The target was a Nudix hydrolase domain-containing protein from Actinomycetes, possibly a single domain of it.

Target sequence: MKVAPVGVRESAIAMLSQWRAPDPAQDSLRHAVLAFLHARADACLRECEAGHITASTLVLDERGHVLLTLHPRLGRWVQLGGHCEDDHDIVAAALREATEESGIDNLLIDPELVAVHVHPVTCSLGVPTRHLDLQFVARAPAGAQITVSEESDDLQWWPPDALPPGTDHALRYLVDRAAQRA

Starting minibinder, 71 residues: NEEDEENEAIMEIFADALKKVIEYSDDEDVFNFLDFLLAFVEHEGSESFAEWFDDLAEEYPDYFDEFYRRR

Here is the predicted structure of the unmutated complex.
């Protein structure tokens, strides 16, 4: 069995342990994700079949518009994110994915956790799994140029009060939380 | 024993999380969390987790009936 990357699992545990969740459902999910992290040494590896920890980032520009990607397999707009790799910690994983998917190399990520979410997903090999997603906010500098990655069908800025059709509850929640932190 | 105590603590944490997601989130979040719980139970392979998950189904029969129908 592969050992989880050094630092990412430990940083997720430390972060969730210190996090003051914004409501009772988020606090209970905080405890559930912590329990999973302690139960599974491989919790941050995509090889963990029950599910695994991921990191995602809602990127905001100076207008408060949010950067969303059109997910080719889900067919809906979501925030930027993905799997942990050789990252030093969970915030580094979130920043790396946001940088890779946006093409913005000077994002300013807030290291404070914003929300957690659990959702099913089918990996690129057609194997069902689920992501236990730790969600962050980052700011793009004025005038930042975006570049659609090879893994996305589209990448656009959206007003937070006019999100694209088919936006799920989890994305709406994250956008609302980001606006409150602003 | 120590393993049994650890498993019971996990079960209590997961059950509370399900209750809170039901109370404060929409049905899609509930079904997503049930999917995770089932996957966790199946991959642990523990009879006690399987029995616990069956007990949850008795507590929330409408949610579990719909969950299984969607699968």
């Amino acid at each position: 069995m592969k050992v989880a990357p050094v630092g990412v699992r430990e940083s997720a545990i430390a972060m969730l342990s210190q996090w003051r969740a914004p409501d009772p459902a988020q606090d209970s999910l905080r405890h559930a994700v912590l329990a999973f992290l302690h139960a599974r040494a491989d919790a941050c590896l995509r090889e963990c079949e029950a599910g695994h920890i991921t990191a995602s980032t809602l990127v905001l520009d100076e207008r408060g518009h949010v950067l969303l990607t059109l997910h080719p397999r889900l067919g809906r707009w979501v925030q930027l994110g993905g799997h942990c790799e050789d990252d030093h910690d969970i915030v580094a994983a979130a920043l790396r994915e946001a940088t890779e998917e946006s093409g913005i190399d000077n994002l300013l990520i807030d290291p404070e956790l914003v929300a957690v979410h659990v959702h099913p997903v089918t990996c690129s090999l057609g194997v069902p799994t689920r992501h236990l997603d730790l969600q962050f906010v980052a700011r793009a500098p004025a005038g930042a140029q975006i570049t659609v990655s090879e893994e996305s069908d589209d990448l656009q800025w959206w007003p937070p009060d006019a999100l694209p059709p088919g936006t799920d509850h989890a994305l709406r929640y994250l956008v609302d939380r980001a606006a409150q932190r602003a | 024993n120590e393993e049994d105590e650890e498993n019971e603590a996990i079960m209590e944490i997961f059950a509370d999380a399900l209750k809170k997601v039901i109370e404060y989130s929409d049905d899609e979040d509930v079904f997503n969390f049930l999917d995770f719980l089932l996957a966790f139970v199946e991959h642990e392979g523990s009879e006690s987790f399987a029995e616990w998950f069956d007990d949850l189904a008795e507590e929330y029969p409408d949610y579990f009936d719909e969950f299984y129908r969607r699968r």

The site combined a largely helical stretch of the target, Pro24 to Arg40, with a loop carrying Glu49 and Ala50 and strands carrying Val118, Pro120, Arg130 and Leu132. The binder laid its first helix along the helical stretch, while its second reached across to the strands and loop.

All structures and binding effects here were computed, and none has been tested experimentally. Each step mutated the best binder so far, called the reference, and was carried forward only if it improved on it.

## Step 1: Phe14Met

The Phe14Met variant's predicted engagement with the target weakened. Both side chains rested on target Ala32 from the first helix, so the contacts did not explain the loss. Flexible methionine may have filled the space less well than a rigid ring.

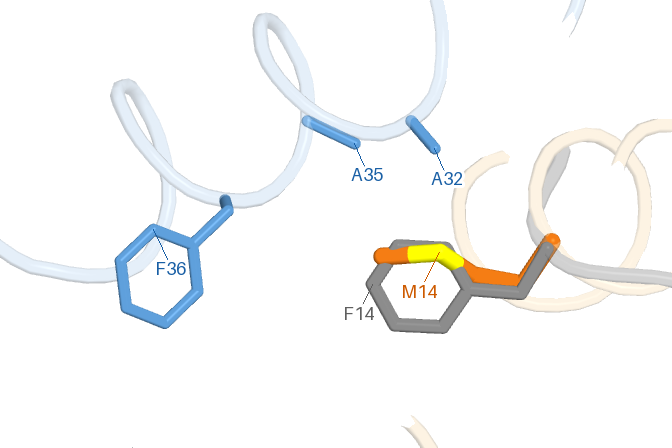
Phe14Met near target Ala32, Ala35 and Phe36, with the old side chain gray, the new one orange and target residues blue. Throughout, dashed lines are the polar contacts of just the one model drawn; a bond that most other predictions lack is treated as absent in the text.

## Step 2: Phe33Ile/Asp35Met

Against the reference, Phe33Ile/Asp35Met was predicted to bind far worse. In the second helix, Phe33 had covered target Leu29 and Ala32, and Asp35 had formed a salt bridge with target Arg130. The variant could not be placed reliably; losing the ring, the charge or both may have been responsible.

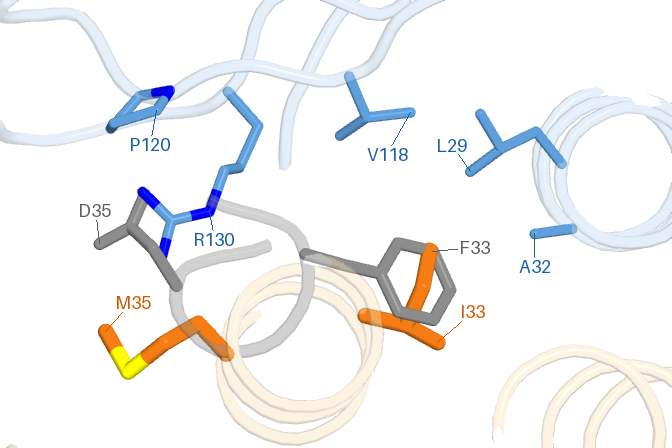
Phe33Ile/Asp35Met with target Leu29, Ala32, Val118, Pro120 and Arg130.

## Step 3: Asp35Glu/His43Phe

The modeled affinity of Asp35Glu/His43Phe fell below the reference. Glutamate kept the salt bridge to target Arg130, and phenylalanine, like histidine, lay against target Glu49 and Ala50. However, binder Phe36 lost target Val118 and binder Ala39 lost target Arg130, suggesting that one or both larger residues disturbed neighboring packing.

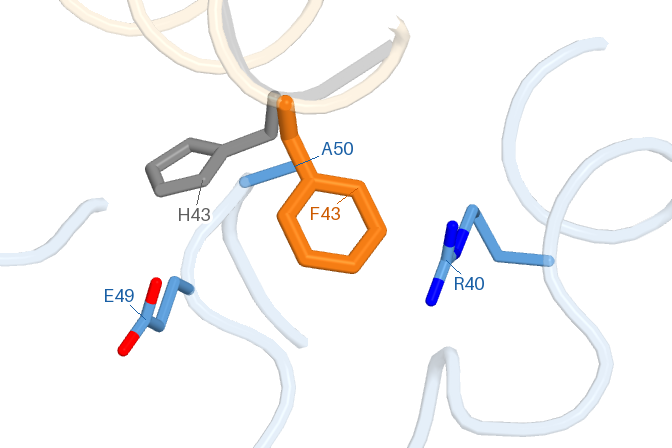
His43Phe beside target Arg40, Glu49 and Ala50.

## Step 4: Asp26Asn/Asp35Glu

Introducing Asp26Asn/Asp35Glu sharply lowered predicted binding. The binder's loop residue 26 still touched target His169, and Glu35 paired with target Arg130, but binder Ala39 again lost that arginine. The longer acid may have displaced it, although removing the loop's charge could also have contributed to the drop.

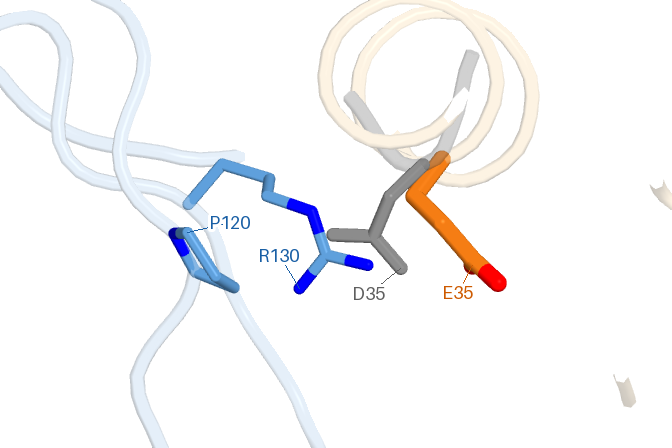
Asp35Glu near target Pro120 and Arg130.

## Step 5: Glu6Phe/Ala17Ser

Modeling estimated that Glu6Phe/Ala17Ser boosted binding, and it became the reference. In the first helix, Glu6 had lacked a steady partner, whereas Phe6 laid its ring against target His38 and Ala39. Ser17 retained alanine's contact with target Ser28 and added a hydrogen bond to its backbone.

In exchange, binder Asp16 lost its hydrogen bond to target Ser28, and binder Lys20 and Val21 lost packing against target Pro24 and Leu29, respectively. Neither mutation was tested alone, so the gain belonged to the pair.

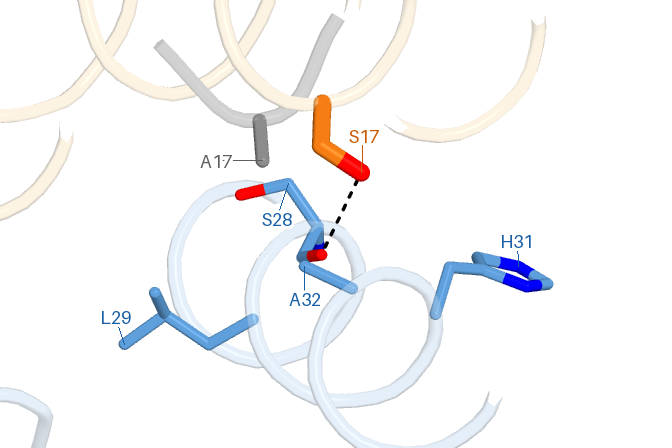
Ala17Ser among target Ser28, Leu29, His31 and Ala32.

## Step 6: Glu44Leu

With Glu44Leu, predicted engagement faded markedly. Glu44, in the second helix, had formed a salt bridge with target Arg40, while leucine found no stable partner. Binder Phe6 also lost target His38, and binder Ile10 and Ile13 lost target Ala35, suggesting that the charge pair helped seat both helices.

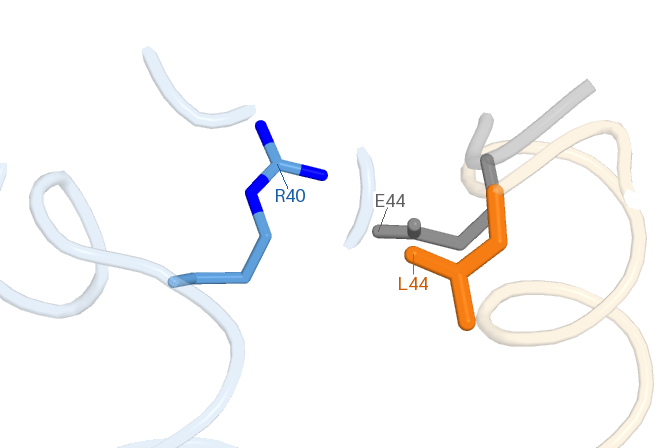
Glu44Leu beside target Arg40.

## Step 7: Lys20Ile/Phe33Leu

Lys20Ile/Phe33Leu came out worse than the reference in predicted binding. Ile20 kept target Ser28 and added Pro24, but Leu33 lost the ring's contacts with target Leu29 and Ala32, and binder Tyr24 left target Ala25. New hydrogen bonds to target Ser28 and Val118 did not compensate. As in step 2, removing Phe33 was a plausible cause but was not isolated.

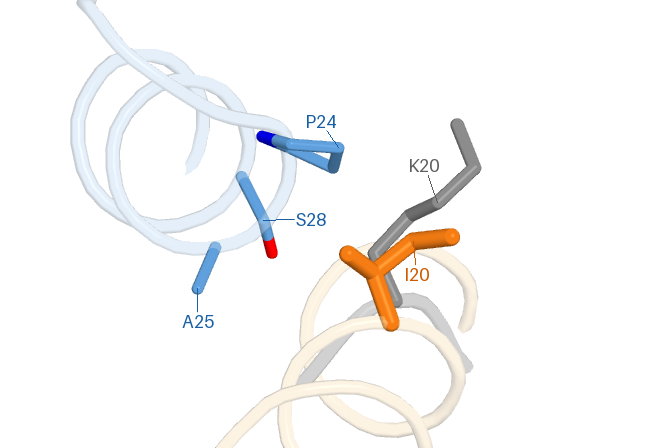
Lys20Ile near target Pro24, Ala25 and Ser28.

## Step 8: Ala39Pro

The computed affinity of Ala39Pro sank far below the reference. The binder's alanine had fitted against target Ala50 and Arg130, and the variant had no dependable bound arrangement. Proline lacks the backbone hydrogen needed for helical hydrogen bonding and probably distorted the second helix.

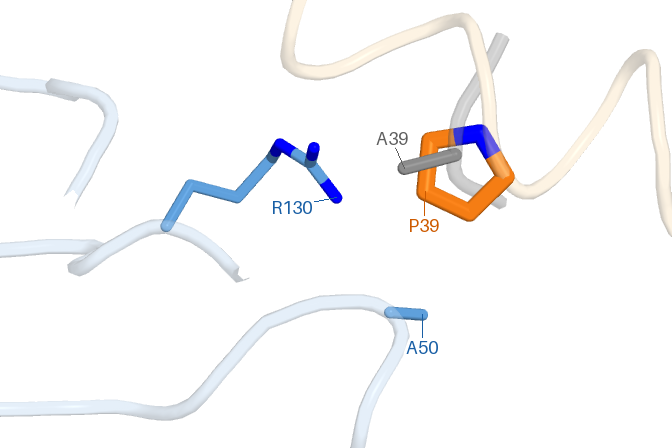
Ala39Pro beside target Ala50 and Arg130.

## Step 9: Asp26Ser

Introducing Asp26Ser greatly reduced predicted binding. Aspartate had only grazed target His169, and serine made no lasting contact, a difference too small to explain the result. The carboxylate may have shaped the binder's loop or supplied a favorable charge.

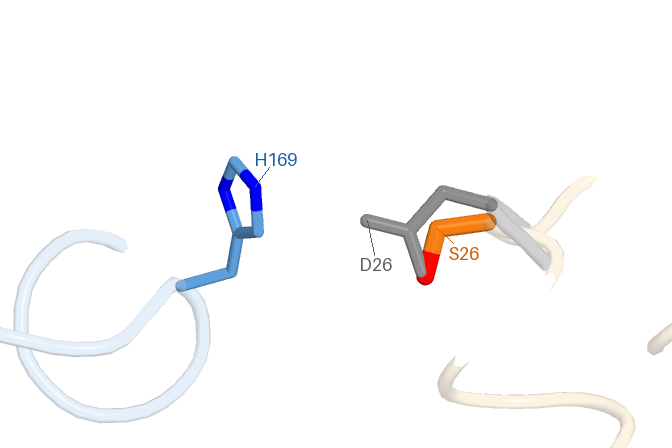
Asp26Ser near target His169.

## Step 10: Phe14Trp

Phe14Trp was estimated to diminish binding substantially. Tryptophan kept phenylalanine's contacts with target Ala32 and Ala35, reached target Phe36 and hydrogen-bonded to the Ala32 backbone. These gains left the loss unexplained, but together with the methionine result, it suggested a space suited to phenylalanine's size and shape.

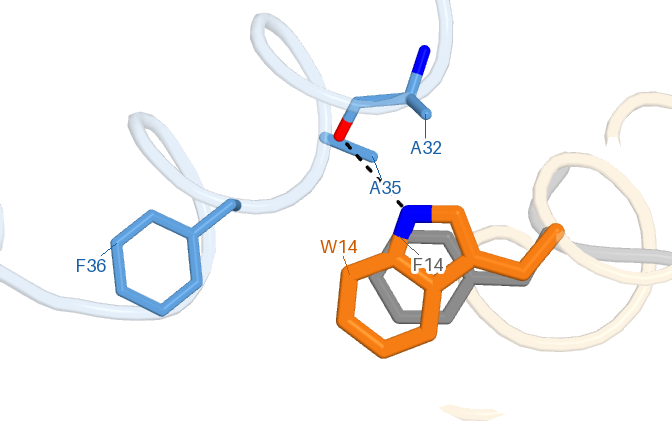
Phe14Trp with target Ala32, Ala35 and Phe36.

## Step 11: Asp26His/Phe40Leu

The Asp26His/Phe40Leu variant's modeled engagement declined. His26 sat more fully against target His169, but where binder Phe40 had spanned target Phe36, Ala39 and Arg40, leucine reached only Phe36. Binder Phe6 lost target His38, although binder Val21 and Asn32 gained contacts. Either the reduced coverage or the missing loop aspartate could have been responsible.

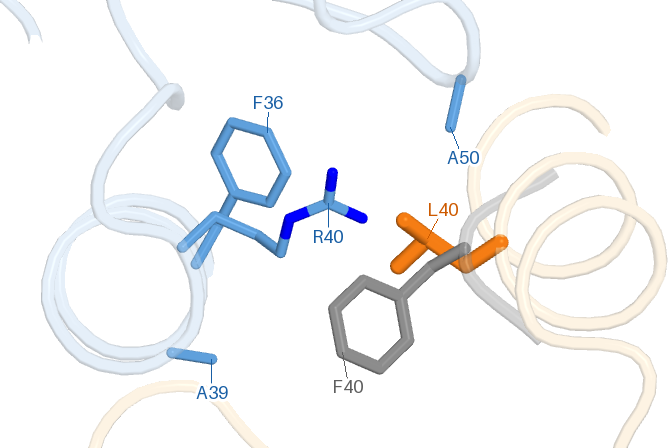
Phe40Leu among target Phe36, Ala39, Arg40 and Ala50.

## Step 12: Ala39Val

Compared with the reference, Ala39Val was predicted to bind far worse. Valine kept target Ala50 but lost Arg130, which also parted from binder Phe36. Like proline, branched valine is bulkier than alanine and less suited to a helix, so this position probably needed a small, helix-favoring residue.

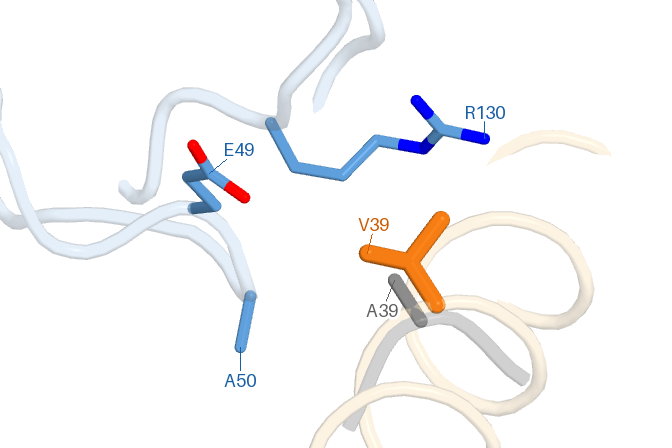
Ala39Val near target Glu49, Ala50 and Arg130.

## Step 13: Val21Leu

The predicted affinity of Val21Leu rose above the reference, and the mutation was carried forward. Valine had merely brushed target Ser28 and Leu29, whereas leucine packed against both and against Ala25, its extra length apparently closing a gap under the first helix.

Binder Asn32 and Asp35 gained packing with target His119 and Arg130, respectively, and binder His43 hydrogen-bonded to target Arg40, although binder Phe33 gave up target Leu29.

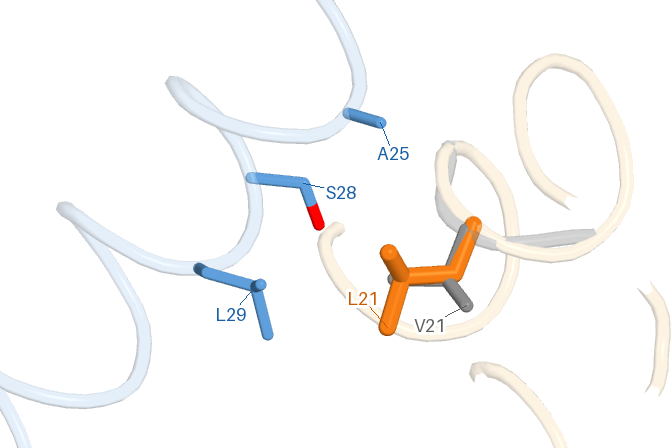
Val21Leu beside target Ala25, Ser28 and Leu29.

## Step 14: Ile13Lys/Asp35Trp

With Ile13Lys/Asp35Trp, predicted engagement fell steeply. Lys13 kept isoleucine's contacts with target His31 and Ala35 but brought a charge to them. Trp35 lay against target Arg130 without a salt bridge, and binder Asn32, Phe36 and Ala39 lost target His119, Val118 and Arg130, respectively. The hold on the strands seemed to loosen, though either mutation could have contributed.

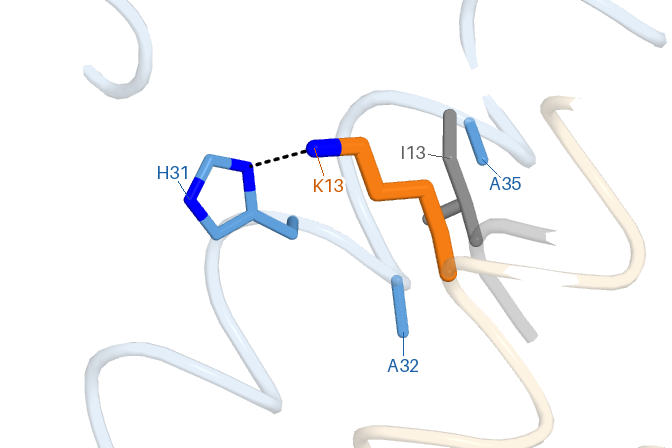
Ile13Lys near target His31, Ala32 and Ala35.

## Step 15: Phe40Arg

Against the reference, Phe40Arg was computed to bind far worse. The ring's packing against target Phe36, Ala39 and Arg40 gave way to glancing contacts with Phe36, Arg40 and Ala50. Binder His43 lost its hydrogen bond to target Arg40, and binder Phe6 lost target His38. A positive charge probably suited neither the nonpolar patch nor the target's adjacent arginine.

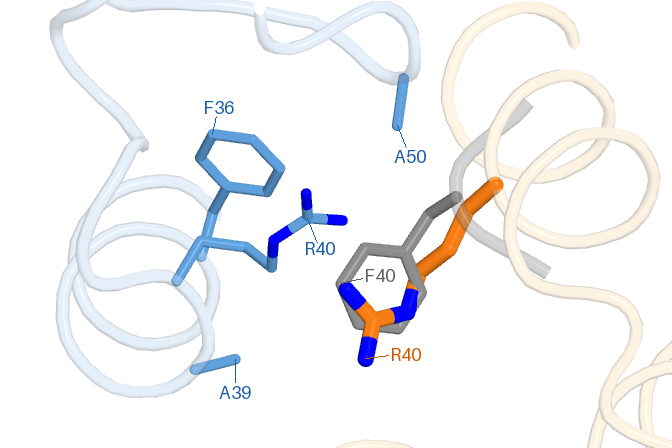
Phe40Arg among target Phe36, Ala39, Arg40 and Ala50.

## The final design and the target's preferences

The best design was Glu6Phe/Ala17Ser/Val21Leu, predicted to bind far better than the start, with a confidently modeled interface.

Final sequence: NEEDEFNEAIMEIFADSLKKLIEYSDDEDVFNFLDFLLAFVEHEGSESFAEWFDDLAEEYPDYFDEFYRRR

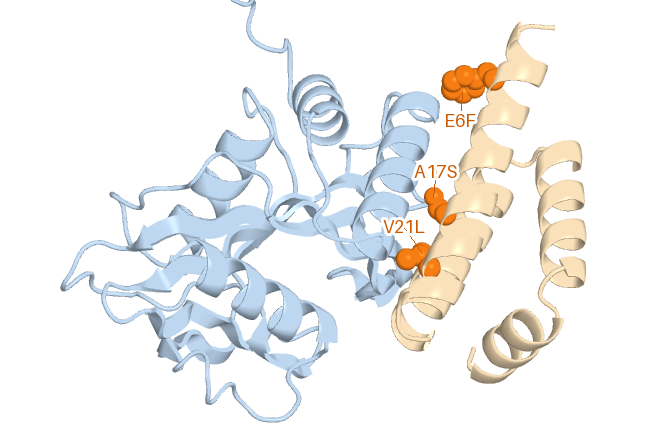
The final complex, with the target pale blue, the binder pale orange and the Glu6Phe/Ala17Ser/Val21Leu side chains as orange spheres.

Along the binder's first helix, the predictions favored nonpolar side chains matched to the target's helix: leucine at 21 reaching target Ala25 and Leu29, and phenylalanine at 14 over target Ala32 and Ala35, with binder Ile10 and Ile13 alongside. An aromatic ring at 6 and a small hydrogen-bonding serine at 17 were favored as a pair.

In the second helix, they favored retaining Phe33, Phe36 and Phe40 as an aromatic center, a small alanine at 39, and Asp35 and Glu44 as acidic partners for target Arg130 and Arg40. Support for binder Phe33 and Asp35 came only from paired mutations, and for binder Phe36 only from its contacts.

The predictions disfavored removing those acids or the loop's Asp26, putting methionine or tryptophan at 14, proline or valine at 39, or arginine at 40. Close fit and complementary charge appeared to matter more than simply adding contacts.